A tyrosine, flanked by leucines and a valine, stands out on a helical face of our target, the Mini-circle protein from Actinomycetes. We approach it with a three-helix minibinder of 65 residues. Every structure and binding outcome here is a computer's prediction, not a measurement.

Here is the target: MRGPGAELAARSVEPSTLSLLGLVRHLADVERRWFRQVLAGQDAPPRFSSAVNPDGDFDGATPEAAEEAWQVWRDEVAFADQFASEAPDLDVSGHDDWRGEVSLRWVLVHLVEEYARHNGHADLLRERIDGAIGV

And the starting binder: SKEQFEEFLRALRTGSGSPAEIARMARELAMMFLALGLDEEDEDARALFKEIARRIKEEAERISQ

Predicted starting complex, target first:
């Protein structure tokens, strides 16, 4: 691994497979933040990024971490879906330290927004969702 | 599809349907966007999904005011 400047340049040219693993880790932390931490009020810090390493979701996306990334993502999606299935209405809200009060209505729209921003890396994630092996 | 997106927005704004149903619509759209990176050889489909992405961003901003 090279120095900080060279590392940033290497990250910009890393293989798309590693980018897709990073995307999965990022989306898992997105689901976790809004559903588990904010709406459900659990003590649920991000699994892959942190205040010390905000890019930990992408920086830690190695082939060795692939199994964990997919399992954590599936776990957070399951939690989110369960939470929404039990909600009495879309106006149930939670507190986020940065955004303040946010509603389930907003969280659902924001979730779609996050996935729309990252749609170019969807193949490996769809494969895991469907259980198919495509690559 | 555009129809799925319009139905989601309508349900979200009016509250018609249960939260579970509306969340399933959101999940389906999210999974659709994840899948699109491989099938975007069609210029018309790509333009449609870019328009949907822009509109969902605007809706998120509108709700958060």

That tyrosine is the target's Tyr115. The binder's second helix lies across it, while the first and third converge on the target's Val109 and Val112. Each round is compared with the best design so far, which we call the reference.

## Round 1

F8L+L38Q ranks far worse. In helix 1, Phe8 covers the target's Leu108, Val109 and Val112, whereas leucine only grazes Val112. Gln38, in helix 2, adds just a brush with the target's Asn119. Lost hydrophobic cover is the likely cost, though the two substitutions cannot be separated.

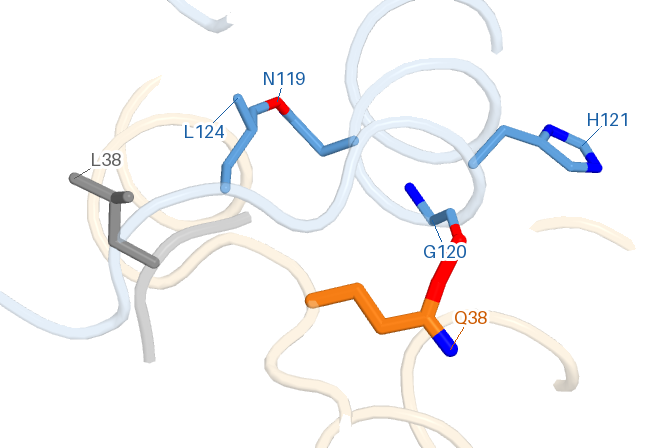
L38Q near target Asn119, with the old side chain overlaid in gray, the new one orange and target residues blue. Throughout, dashed lines are the polar contacts of just the one model drawn; the text follows the consensus of the predictions, so the two can differ.

## Round 2

With L34I+E59Y, predicted affinity falls sharply. Ile34 keeps the target's Tyr115 and adds Leu27, while Tyr59, in helix 3, stays against the target's Val109. The binder's Phe33 loses Tyr115, but the contacts hardly explain so large a drop.

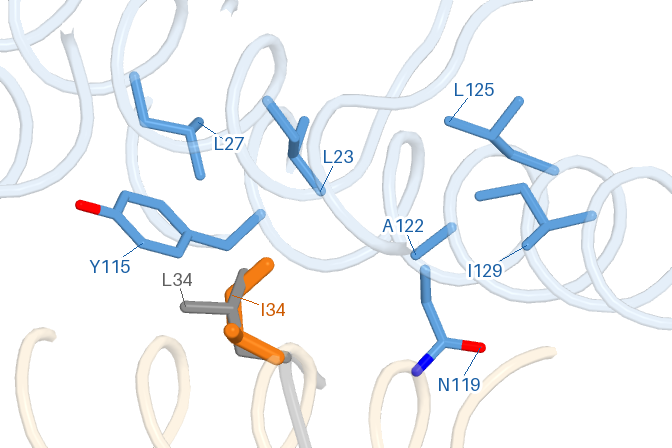
L34I with target Leu23, Leu27 and Tyr115.

## Round 3

E59M+A60S gives a predicted loss. Glu59 rests on the target's Val109, and Ala60 skims Trp106, Val109 and Glu113; neither replacement holds a lasting contact. The binder shifts, and its Ile56 and Lys57 also lose contacts, suggesting that helix 3 loosens.

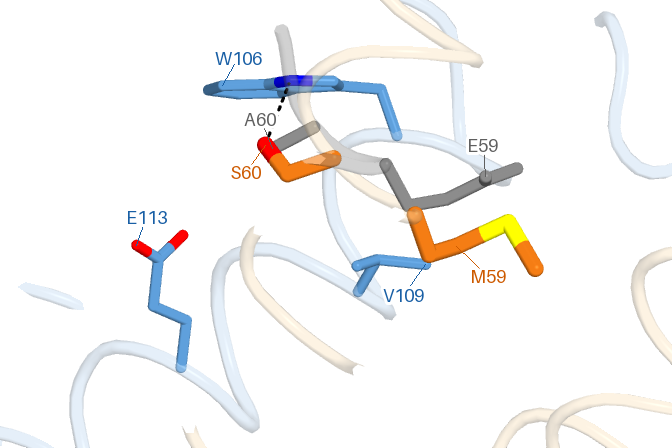
E59M+A60S with target Trp106, Val109 and Glu113.

## Round 4

M31F+L36D comes out behind in the prediction. Phe31, like methionine, meets the target's Trp73 and Tyr115, while Asp36 gives up leucine's faint contact with Asn119. The binder moves and its Leu34 and Ile56 shed contacts, so the cost may be spread across the interface.

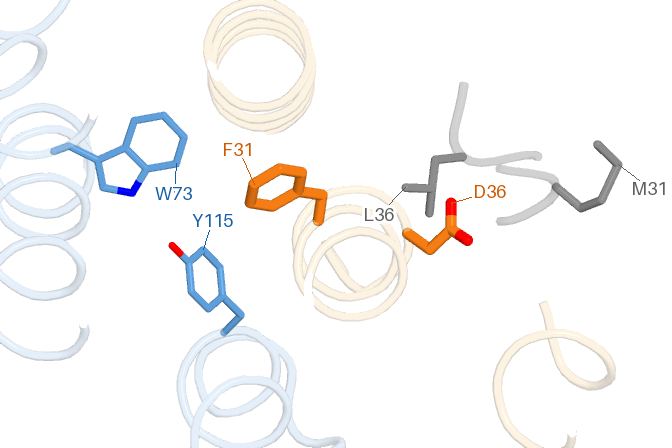
M31F+L36D with target Trp73 and Tyr115, the old binder overlaid.

## Round 5

F8I+L38W brings a large predicted loss. The binder cannot be placed reliably, so we have no new contacts to read. Both replacements of its Phe8 fare badly, which hints that the ring matters, but both accompany a change at position 38.

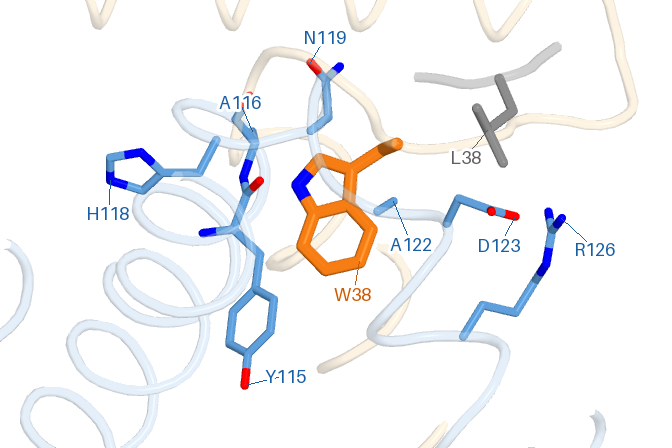
L38W laid onto the earlier pose, with target Asn119, Asp123 and Arg126.

## Round 6

With L29I+A60E, the modelled interface improves, and this becomes the reference. Ile29 keeps leucine's contact with the target's Val112. Glu60 reaches much farther than alanine, lying against the target's Trp106, Val109 and His110 and hydrogen-bonding to that histidine. This plausibly outweighs the like charge of nearby target Glu113 and contacts lost by the binder's Phe8, Phe33 and Lys57, though Ile29 may contribute too.

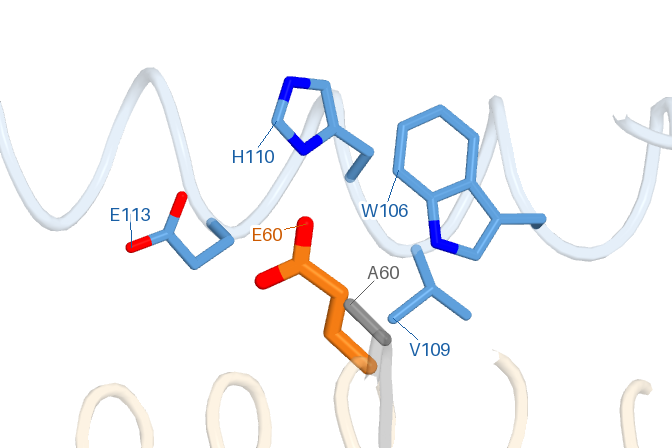
A60E with target Trp106, Val109, His110 and Glu113.

## Round 7

Predicted affinity falls steeply with P19L+M31F. In the reference, Pro19 meets the target's loop at Ala87 and Asp89, and Met31 meets its Trp73 and Tyr115. The variant's placement is too uncertain to interpret. Proline may help start helix 2, but M31F has now appeared in two losing pairs.

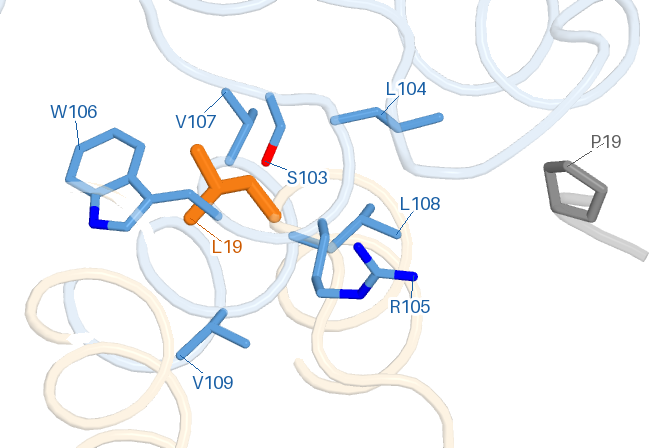
P19L laid onto the earlier pose, with target Leu104, Arg105 and Leu108.

## Round 8

G15Y+G37W ranks worse. Loop position 15 remains marginal to the interface. Trp37 trades glycine's backbone hydrogen bond with the target's Arg126 for one to the His118 backbone, and settles against Ser19, Leu20, Leu23 and Ala122. Elsewhere the binder gains a salt bridge to the target's Asp123 but loses its backbone bond to Arg105. Added contact need not mean a better prediction.

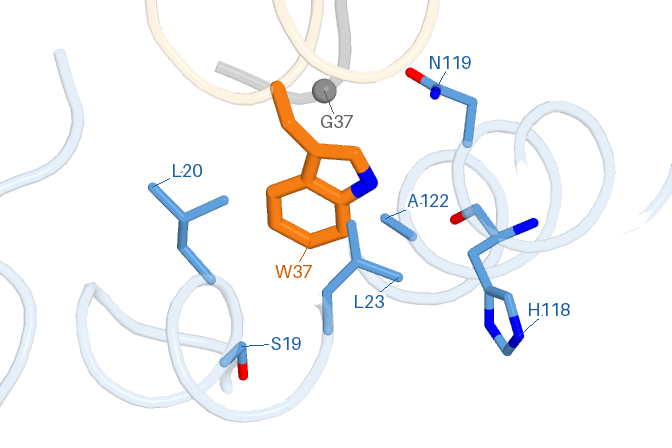
G37W with target Leu20, Leu23 and His118, the old binder overlaid.

## Round 9

L12I+L38E comes out ahead in the prediction, and we carry both forward. Ile12 retains leucine's contacts with the target's Arg105 and Val109, backbone hydrogen bond included, and adds Leu108. Its branching may suit that hydrophobic patch. Position 38 still only brushes the target's Arg126, and now Leu20, although a negative charge near arginine could help.

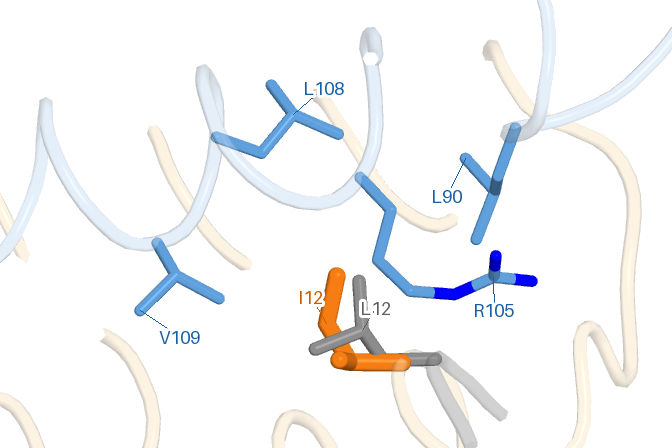
L12I with target Arg105, Leu108 and Val109.

## Round 10

The modelled interface deteriorates badly with E28D+I63A. Binder position 28 has no stable partner either way. Ile63, however, lies against the target's Arg105, Trp106 and Val109, and alanine reaches none of them, which probably explains the loss.

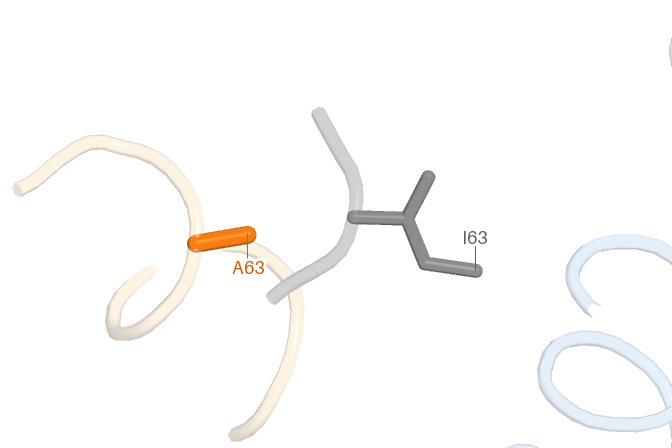
I63A, the old binder overlaid, with no target residue near enough to draw.

## Round 11

I29K+E60L ranks far worse. Lys29 still meets the target's Val112, but brings a charge to a nonpolar spot. Leu60 contacts the target's Trp106, Val109, His110 and Glu113, yet cannot make glutamate's hydrogen bond. The binder also shifts, and either substitution could be responsible.

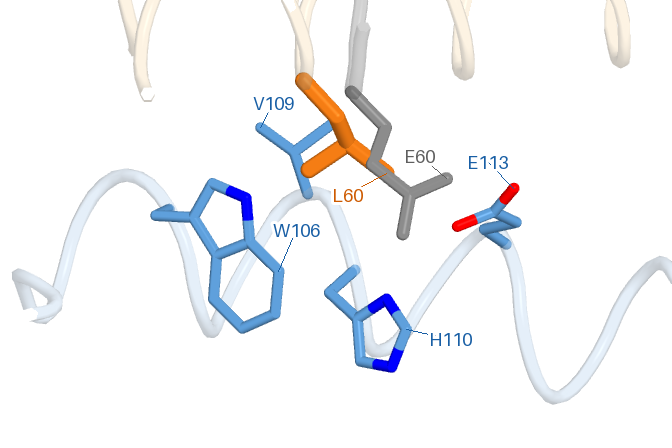
E60L with target Trp106, Val109, His110 and Glu113.

## Round 12

I22K+I56V produces a large predicted loss. Position 22 still meets the target's Leu90, and position 56 its Val109, Val112 and Glu113, so the contacts offer no explanation. Perhaps lysine is costly to bury, or valine fills the space less snugly.

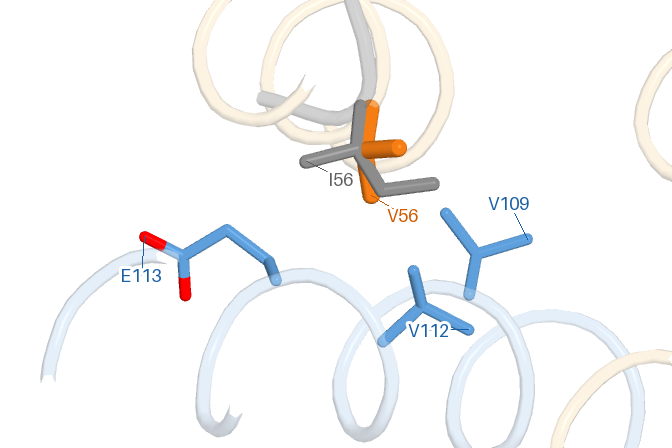
I56V with target Val109, Val112 and Glu113.

## Round 13

E38S+E40K leaves the prediction about level, so the reference stays. Ser38 exchanges faint contacts with the target's Leu20 and Arg126 for a firmer one with Asp123. Loop position 40 engages nothing consistently, which may be why reversing its charge is tolerated.

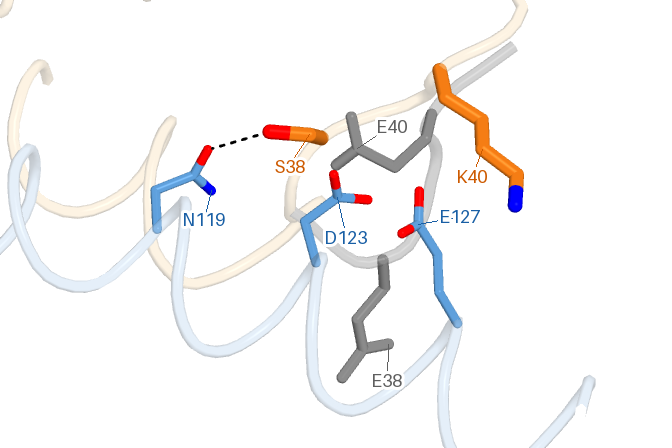
E38S+E40K with target Asn119, Asp123 and Glu127, the old binder overlaid.

## Round 14

A23Y+I63V comes out far behind in the prediction. Ala23 sits against the target's Leu108; tyrosine also reaches Phe35, Ala80, Asp81 and Ala84 and hydrogen-bonds to Glu31. The salt bridge to target Asp81 passes from the binder's Arg27 to Arg24, and its Met31 leaves the target's Tyr115, suggesting crowding. Meanwhile, Val63 loses the target's Val109.

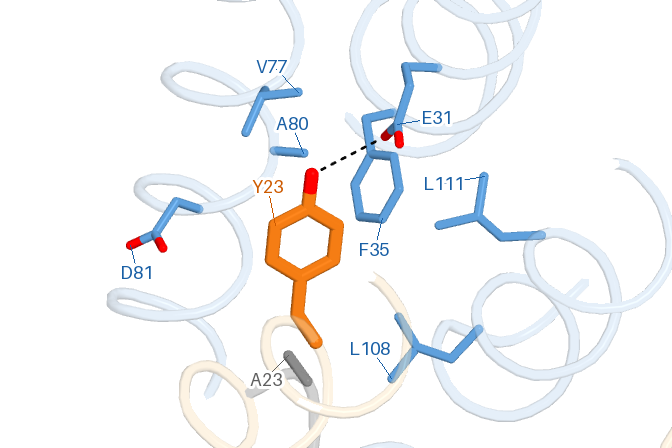
A23Y with target Glu31, Phe35, Asp81 and Leu108.

## Round 15

F33L+I63V ranks about the same and is not kept. Leu33 holds the target's Ala116 but loses Tyr115 and Asn119, while the binder's Phe49 picks up Ala116 and Asn119, perhaps compensating. Val63 again loses the target's Val109 while keeping Arg105 and Trp106. Its tolerance here points toward A23Y as the previous round's problem.

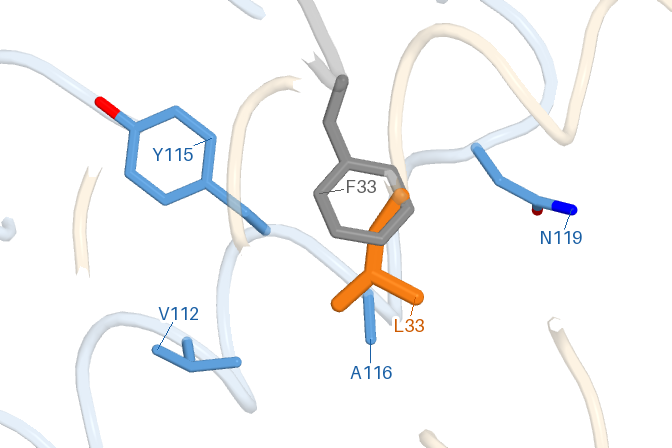
F33L with target Tyr115, Ala116 and Asn119.

## Round 16

With E40D+K57R, predicted affinity is essentially unchanged, and the reference stands. Position 40 still has no regular partner. Arg57 meets the target's Glu113 more fully than lysine does, but approaches its positively charged Arg117, so the effects may cancel.

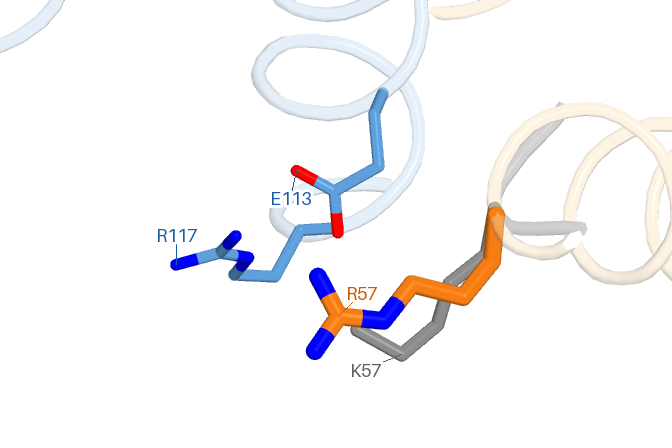
K57R with target Glu113 and Arg117.

## What the target wants

The best design carries L12I+L29I+L38E+A60E and ranks far better than the start: SKEQFEEFLRAIRTGSGSPAEIARMAREIAMMFLALGEDEEDEDARALFKEIARRIKEEEERISQ

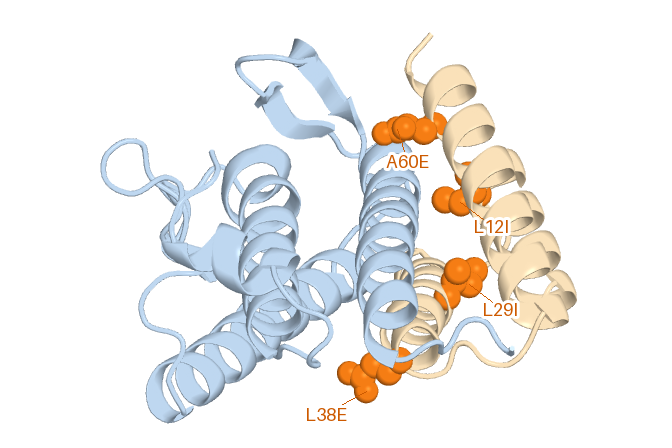
The final complex, target pale blue and binder pale orange, with side chains that differ from the start as orange spheres.

The predictions favor hydrophobic cover over the target's Leu108, Val109 and Val112, supplied by the binder's Phe8 and isoleucines at 12, 29, 56 and 63. Position 8 appears to want a ring, and position 63 more bulk than alanine.

Along helix 2, the favored design sets Pro19 and Ile22 against the target's loop, small alanines at 23 and 26 against its Leu108, and nonpolar Ala30, Met31, Phe33 and Leu34 around its Tyr115. Polar contacts border this core: binder Arg27 bridges to target Glu31 and Asp81, and binder Glu60 hydrogen-bonds to target His110. Binder positions 40 and 57 look more forgiving.

Because substitutions come in pairs, single-position lessons remain inferences. Still, the predictions argue against bulky rings at binder positions 23, 31 and 37, lysine at 22 or 29, and giving up the hydrogen bond at 60. They favor keeping the hydrophobic core well filled, with polar side chains placed where the target offers a partner.